# Nanobody designs against 7-carboxy-7-deazaguanine synthase

The target is 7-carboxy-7-deazaguanine synthase from Pseudomonadota, possibly a single domain of the enzyme.

Target sequence: MIHKKDEIKFVLCSREDYDWAKKILDQYQLTEKCHVLFSPVYQKLNTTDLGNWILEDHLPVRLQIQLHKLLWGEKPGV

Starting nanobody, 120 residues: EVQLAESGGGLVEPGGSLRLSCAASGRIDRFYRAGWGRQAPGKQRELVATIDSGGSTDYVDSVKGRFTISRDNAKNTVYLQMNSLKPEDTAVYYCNAKPMITRSGGDESWGQGTQVTVSS

The two are predicted to dock like this:
């Protein structure tokens, strides 16, 4: 039994990364073995788009967002 | 875990060019985003160029049009072509790799750095 604290995070920049991540989840059956998080790279992948893709595909993964960056930004220019 | 080694730094006159190379000890292919940062004395390290797993690049405004990042996955190497160099580009340049799959709090990797000095 995989422990509740075992988490694997995928950091995604694009639709291509998302599709790749889905293949990895299926190939290794990761969602059956651990908690899986998908996290969009700020300003490279829209959080709502990622959320909709997860819902449409019925993926048992959690969307992780960085509320601090949404509220106060990471840093102007970089 | 990947280890990174930079080369190609040196002393160059304003307007000159340098090409930095970053050799990785392990595969930096599809599972990593790569980049170059720089740190001038007394300042924080800043990421100036990135290239993702699909080849998409981003640059900070101060280097756009002058710097080009590229990667050769077959050679496990990342490059930074620096043209039209200015004195303000003087810094230690560091190669960076960020894993796309990480356990909680996953860490990026940085090389040891190579000095670039732009002076007349």
């Amino acid at each position: 039994m995989i422990h509740k604290k075992d988490e694997i995070k995928f950091v995604l920049c694009s639709r291509e990364d998302y599709d790749w991540a889905k293949k990895i989840l299926d190939q290794y059956q990761l969602t059956e073995k651990c908690h899986v998080l998908f996290s969009p790279v700020y300003q490279k992948l829209n959080t709502t788009d990622l959320g909709n893709w997860i819902l449409e595909d019925h993926l048992p993964v959690r969307l992780q967002i960085q509320l601090h960056k949404l509220l106060w930004g990471e840093k102007p220019g970089v | 875990e990947v280890q990174l080694a930079e080369s190609g730094g040196g002393l160059v006159e304003p307007g000159g060019s340098l090409r930095l190379s970053c050799a990785a000890s392990g595969r930096i292919d599809r599972f990593y985003r790569a980049g170059w940062g720089r740190q001038a004395p007394g300042k924080q390290r800043e990421l100036v160029a990135t290239i993702d797993s699909g080849g998409s690049t981003d640059y900070v405004d101060s280097v756009k049009g002058r710097f080009t990042i590229s990667r050769d996955n077959a050679k496990n190497t990342v490059y930074l072509q620096m043209n039209s160099l200015k004195p303000e580009d003087t810094a230690v340049y560091y190669c960076n790799a960020k894993p796309m799959i990480t356990r909680s709090g996953g860490d990026e990797s940085w090389g040891q750095g190579t000095q670039v000095t732009v002076s007349s």

The site comprises the target's strand from Glu7 to Val11, helical Asp17 and Trp20, and loop residues including Cys13, Val41 and Lys44. Numbering is sequential along each chain, with no antibody scheme. All structures and binding effects here are computed, not measured. Each design changes the incumbent, the best nanobody so far, and is compared with it.

## Met100Ile

Met100 in CDR3 forms a backbone hydrogen bond with target Val11 and rests against target Asp17 and Trp20. The Met100Ile variant shows reduced predicted binding and is set aside. It has no reliable pose. A β-branched residue may fit poorly where flexible methionine reaches from strand to helix.

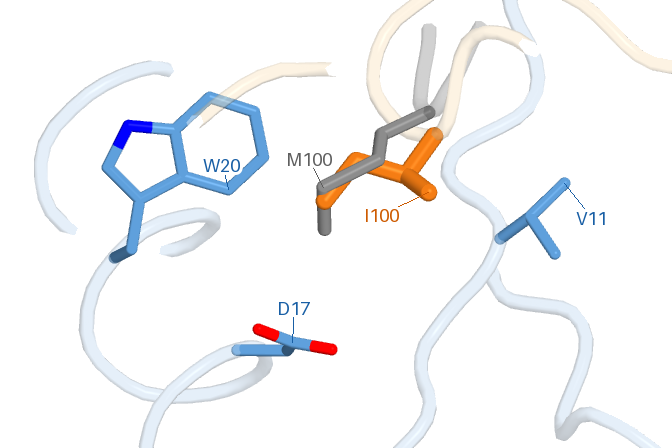
Met100Ile laid onto the earlier pose beside target Val11, Asp17 and Trp20, with the old side chain gray, the new one orange and target residues blue. Throughout, dashed lines are the polar contacts of just the one model drawn; the text counts only contacts that most of the models share.

## Arg30Asp

Arg30 in CDR1 lies against target Trp20. Arg30Asp is expected to leave the binder less able to bind and is dropped. Its placement is uncertain. Aspartate probably lacks the reach to cover the ring and brings negative charge toward target Glu16 and Asp17.

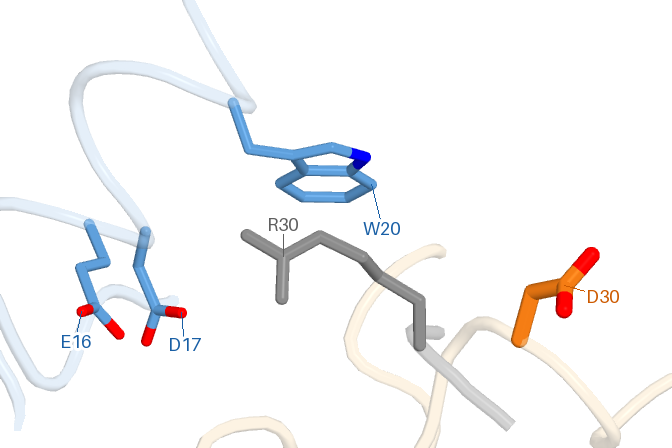
Arg30Asp laid onto the earlier pose, with target Glu16, Asp17 and Trp20.

## Arg33Ile and Arg103Tyr

Arg33 in CDR1 contacts target Cys13, while Arg103 in CDR3 grazes target Glu7. The binder with both changes roughly matches the incumbent in prediction, so neither is kept. The pose shifts: Ile33 has no steady contact, Tyr103 meets target Ile8, and binder Arg30 gains a salt bridge to target Asp17. Gains and losses may cancel.

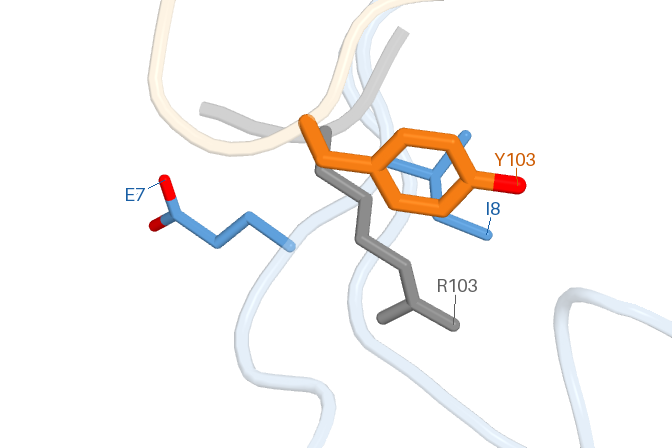
Arg103Tyr with target Glu7 and Ile8.

## Ile101Val

Ile101 in CDR3 sits against target Phe10 and Trp20. The Ile101Val variant shows essentially unchanged computed binding, and isoleucine stays. Valine reaches the same rings, suggesting that a smaller aliphatic group suffices.

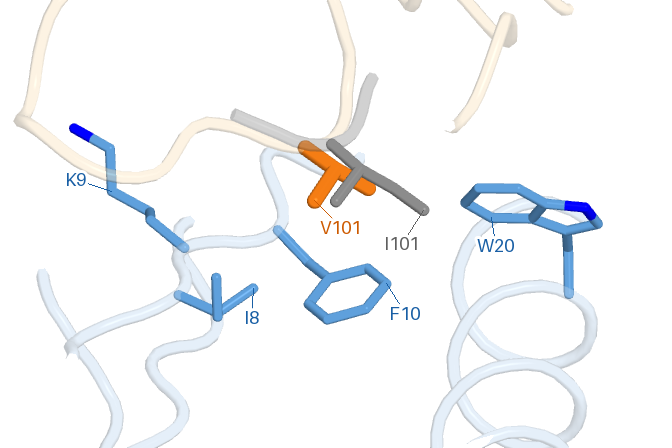
Ile101Val with target Ile8, Lys9, Phe10 and Trp20.

## Phe31Gly and Thr102Ile

Phe31 in CDR1 touches target Trp20, and Thr102 in CDR3 lies along target Lys9, sharing a backbone hydrogen bond with it. The pair is predicted to leave the binder less able to bind and is discarded. No dependable pose emerges. Losing the aromatic ring or the threonine hydroxyl could be responsible.

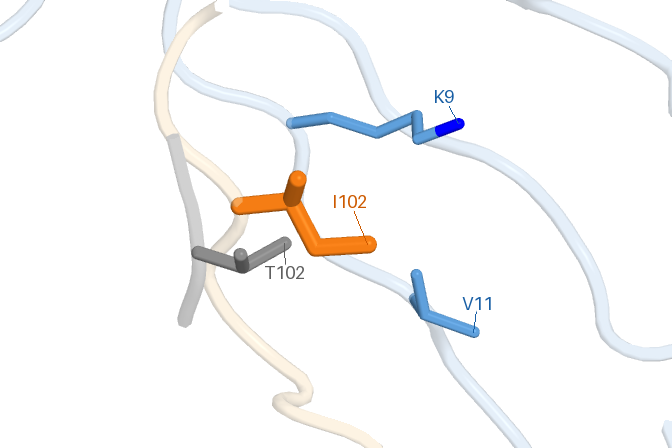
Thr102Ile with target Lys9 and Val11.

## Arg30Lys

This change replaces the arginine on target Trp20 while keeping its charge. The binder with Arg30Lys underperforms the incumbent in the model, so arginine remains. The pose is unresolved. Charge alone seems insufficient, perhaps because arginine's flat guanidinium group suits a tryptophan ring better than an amine does.

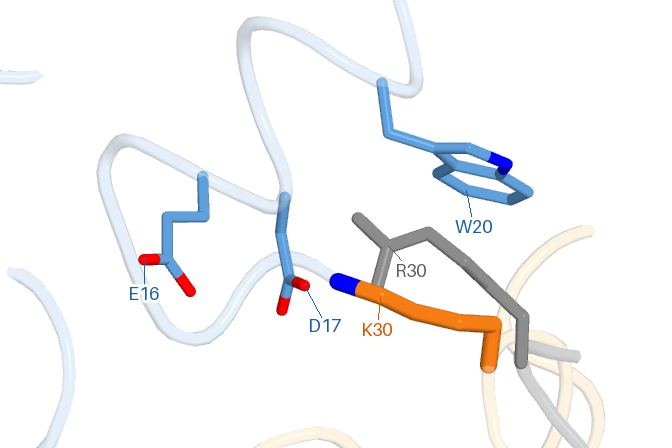
Arg30Lys with target Glu16, Asp17 and Trp20.

## Thr102Gln

Binder Thr102 touches target Lys9 and pairs with its backbone. The Thr102Gln variant shows improved predicted binding and becomes the incumbent. Gln102 retains the hydrogen bond and contacts target Val11, while binder Arg30 gains a salt bridge to target Asp17. A longer, slender side chain plausibly covers more of the strand without disturbing the pairing.

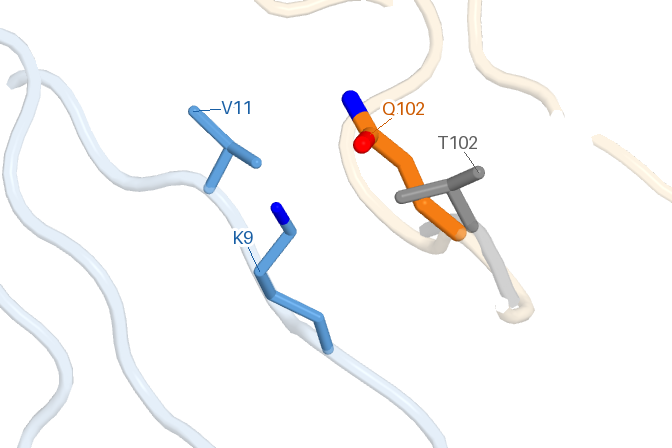
Thr102Gln with target Lys9 and Val11.

## Arg30Thr

Binder Arg30 now forms salt bridges with target Glu16 and Asp17 besides touching Trp20. Arg30Thr is expected to leave the binder less able to bind and is not kept. The model cannot place it with confidence. Short, neutral threonine is unlikely to replace either the ring contact or the charge pairing.

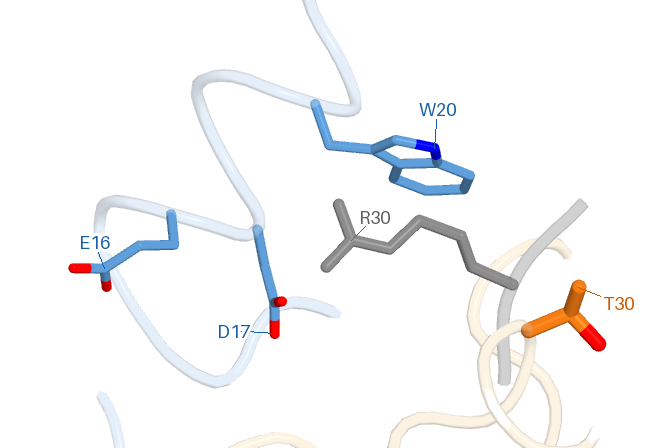
Arg30Thr with target Glu16, Asp17 and Trp20.

## Arg30Gln and Arg103Pro

Binder Arg30 engages target Glu16, Asp17 and Trp20, while binder Arg103 brushes target Met1, Ile2, Asp6 and Glu7. The double variant is predicted to fall far below the incumbent and is dropped. It lacks a credible pose. Glutamine removes the charge, and proline could distort CDR3 beside its backbone pairing, but their effects cannot be separated.

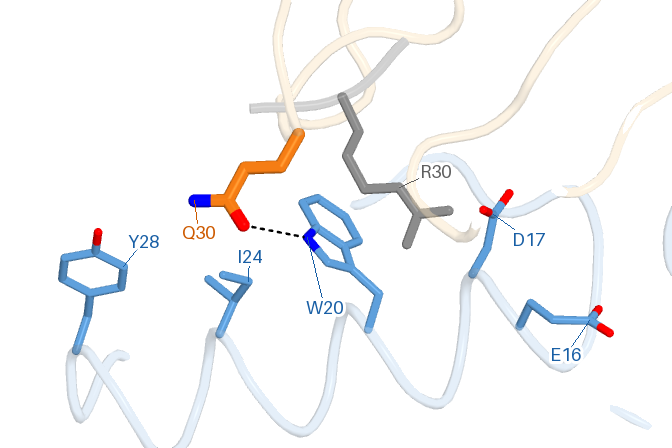
Arg30Gln with target Glu16, Asp17, Trp20, Ile24 and Tyr28.

## Gly54Pro

Gly54 in CDR2 makes no steady target contact. The Gly54Pro variant shows improved computed binding and takes over as incumbent. Pro54 rests on target Cys13. Its ring probably supplies a small nonpolar surface suited to cysteine, and may also stiffen the loop.

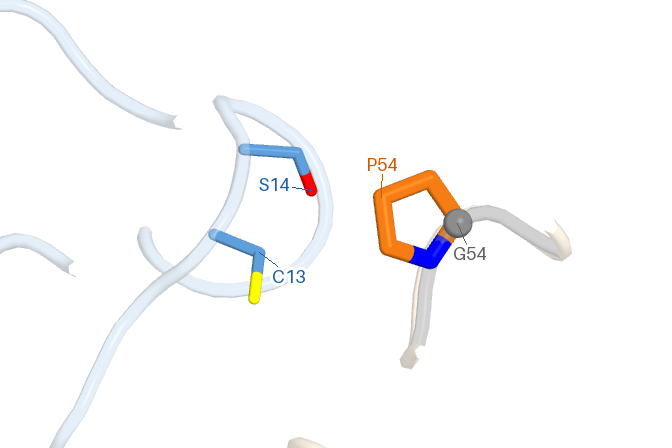
Gly54Pro with target Cys13 and Ser14.

## Tyr32Trp and Gly106Asn

Tyr32 in CDR1 covers target Val11, Cys13 and Val41, whereas Gly106 in CDR3 has no lasting contact. Together the changes are predicted to leave the binder better able to bind, and both carry forward.

Trp32 touches the same residues, and Asn106 also stays clear of the target. Binder Asp52 gains close contact with target Lys44, while binder Arg30 loses its salt bridge to target Glu16. A larger ring may fill the nonpolar patch better, but neither change is tested alone, so the credit is unassigned.

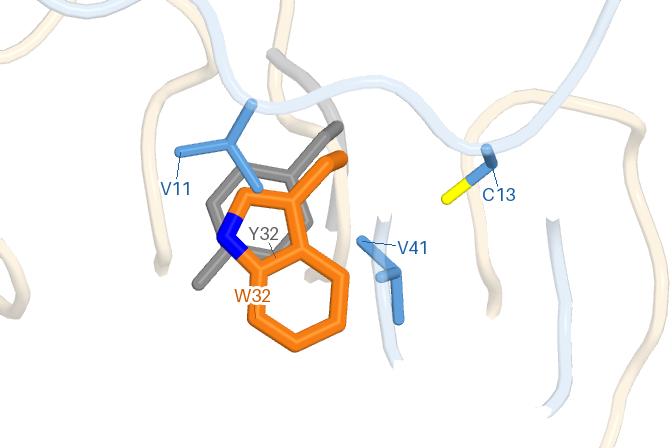
Tyr32Trp with target Val11, Cys13 and Val41.

## Asp52Phe

Asp52 in CDR2 lies against target Lys44 and forms a salt bridge with it. The binder with Asp52Phe about matches the incumbent in the model, and aspartate stays. Phe52 still contacts the lysine, so a ring against that side chain may compensate for the lost charge pair.

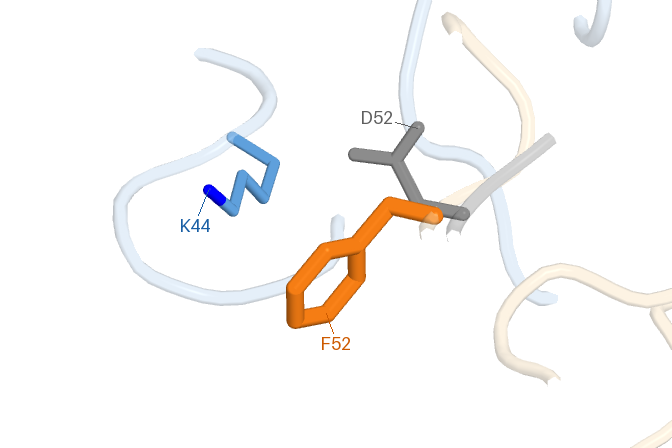
Asp52Phe with target Lys44.

## Arg30Ile and Gln102Trp

Binder Arg30 touches target Trp20, and binder Gln102 spans target Lys9 and Val11, hydrogen-bonding to the Lys9 backbone. This variant shows greatly reduced predicted binding and is discarded. Its pose is undetermined. Losing the guanidinium or adding bulk along the strand could each contribute.

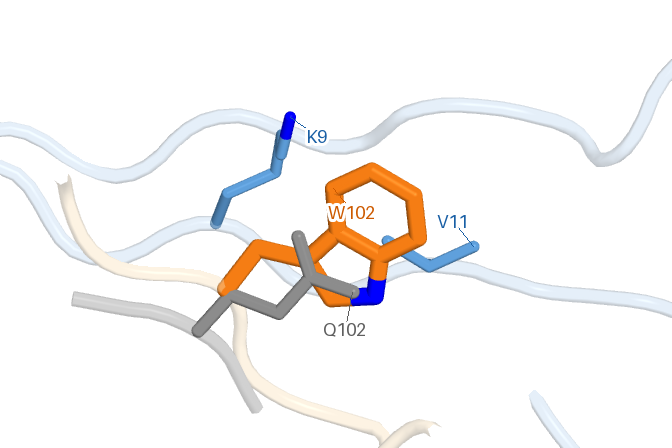
Gln102Trp laid onto the earlier pose, with target Lys9 and Val11.

## Trp32Thr

Binder Trp32 covers target Val11, Cys13 and Val41. Trp32Thr is expected to leave the binder less able to bind, so tryptophan remains.

Thr32 touches target Val11 and hydrogen-bonds to its backbone but gives up Cys13 and Val41. Binder Arg30 gains a salt bridge to target Asp17 and binder Met100 reaches target Leu12, while binder Asp52 loses its close packing with target Lys44. Broad aromatic coverage appears to be worth more than the added contacts.

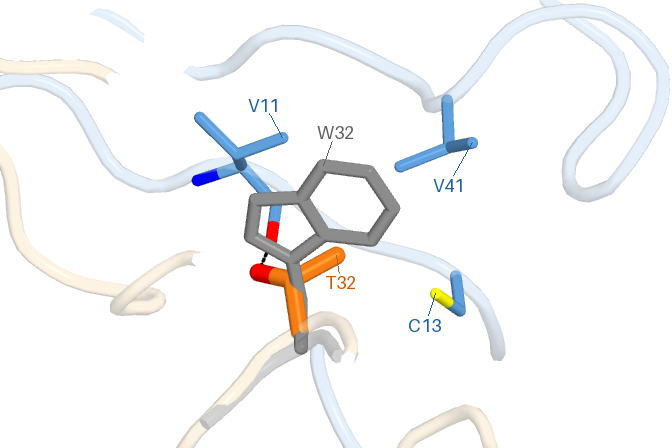
Trp32Thr with target Val11, Cys13 and Val41.

## Gln102Trp

Here binder Gln102, which lies over target Lys9 and Val11, changes alone. The binder with Gln102Trp is predicted to underperform the incumbent by a wide margin and is dropped. Trp102 keeps both contacts and the backbone hydrogen bond, so the contacts do not explain the loss. This change alone could account for the earlier result with Arg30Ile.

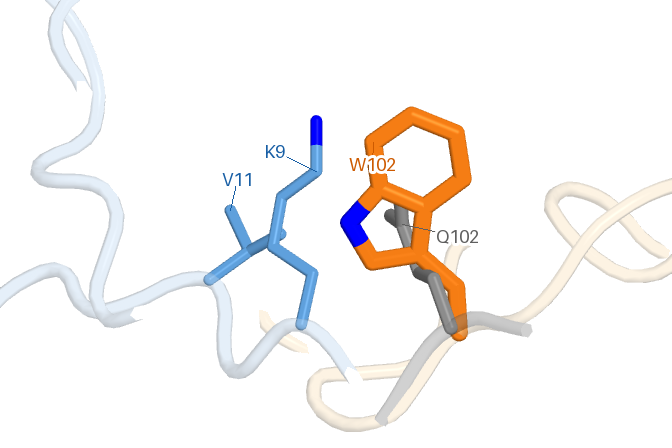
Gln102Trp with target Lys9 and Val11.

## Ile101Leu

Binder Ile101 rests on target Phe10 and Trp20. The Ile101Leu variant shows about the same modelled binding and is not adopted. Leu101 keeps Phe10 and trades Trp20 for target Ile8, while binder Gln102 loses its packing against target Lys9. As with valine, the hydrophobic surface seems tolerant of aliphatic shape.

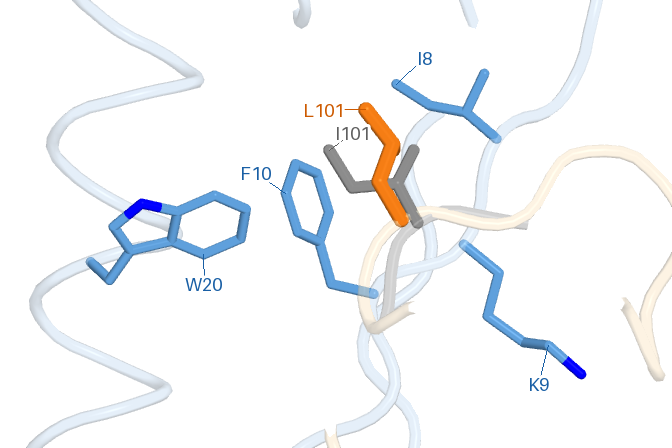
Ile101Leu with target Ile8, Lys9, Phe10 and Trp20.

## Asp52Arg and Pro99Ile

Binder Asp52 pairs with target Lys44, and Pro99 in CDR3 only skims target Val11. The two changes are predicted to leave the binder much less able to bind, and neither is kept. No trustworthy pose results. Arginine may repel the lysine, or removing proline may loosen CDR3, or both.

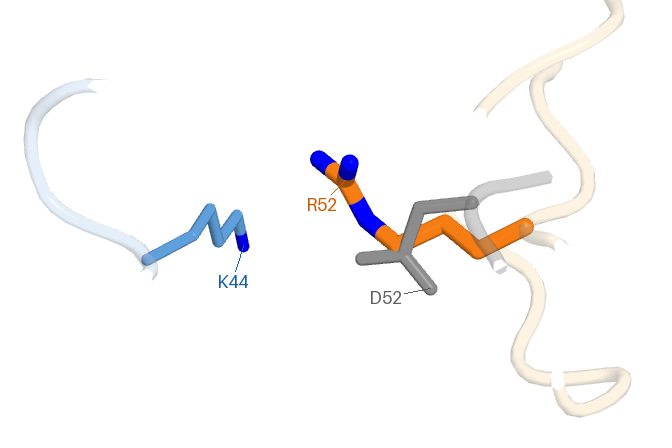
Asp52Arg with target Lys44.

## Ser53Arg

Ser53 in CDR2 hydrogen-bonds to target Asp17. The binder with Ser53Arg underperforms the incumbent in prediction, so serine stays. Arg53 does form a salt bridge with Asp17. Confining and desolvating a long charged side chain may cost more than that pairing returns.

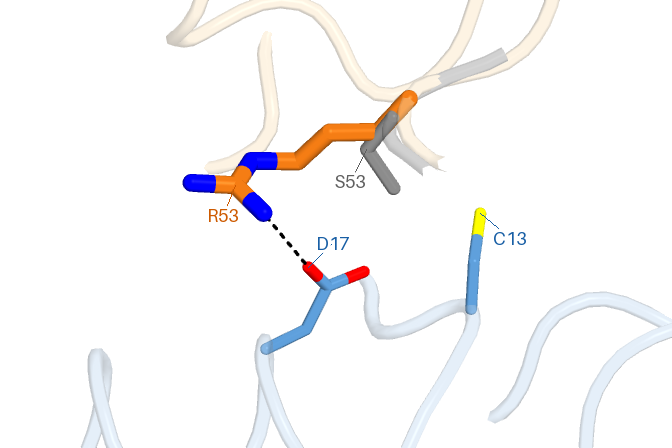
Ser53Arg with target Cys13 and Asp17.

## Arg33Val

Binder Arg33 now makes only glancing contact with target Val78. The Arg33Val variant shows sharply reduced predicted binding and is set aside. Val33 has no steady contact, and binder Asp52 loses its close packing with target Lys44.

These small differences hardly explain the drop. Arg33 may support neighboring binder residues, though isoleucine is tolerated here in the starting design when accompanied by Arg103Tyr and a shifted pose.

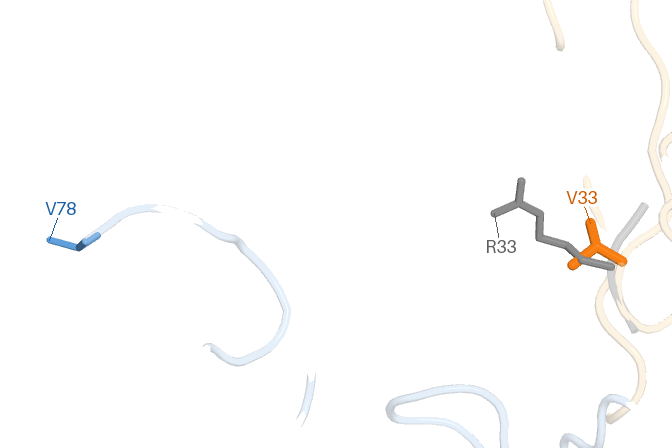
Arg33Val with target Val78.

## The resulting nanobody

The best design carries Tyr32Trp, Gly54Pro, Thr102Gln and Gly106Asn. It is predicted to bind far better than the start, with moderate confidence in the modelled interface.

Final sequence: EVQLAESGGGLVEPGGSLRLSCAASGRIDRFWRAGWGRQAPGKQRELVATIDSPGSTDYVDSVKGRFTISRDNAKNTVYLQMNSLKPEDTAVYYCNAKPMIQRSGNDESWGQGTQVTVSS

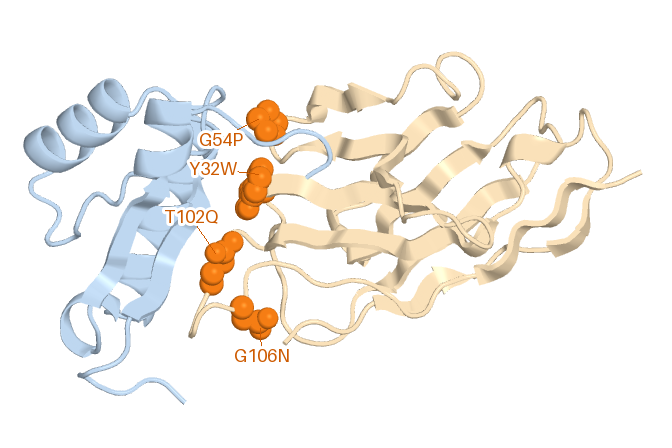
The whole final complex, target pale blue and binder pale orange, with side chains that differ from the start as orange spheres.

## What this target wants

The predictions favor a CDR3 that pairs with the backbone of target Lys9 and Val11 through binder positions 102 and 100. They prefer methionine to isoleucine at 100 and glutamine to threonine at 102. Position 101 accepts isoleucine, valine or leucine against target Phe10.

In CDR1, they favor arginine at 30 against target Trp20 and a large aromatic at 32 over target Val11, Cys13 and Val41. In CDR2, they favor proline at 54 on target Cys13 and serine at 53 beside target Asp17, with either aspartate or phenylalanine at 52 against target Lys44.

They disfavor replacing binder Arg30, even with lysine, as well as threonine at 32, valine at 33, arginine at 53 and tryptophan at 102. Glycine at 31, arginine at 52, isoleucine at 99 or 102 and proline at 103 are suspect, but appear only in paired changes. An added salt bridge or hydrogen bond does not by itself ensure better predicted binding.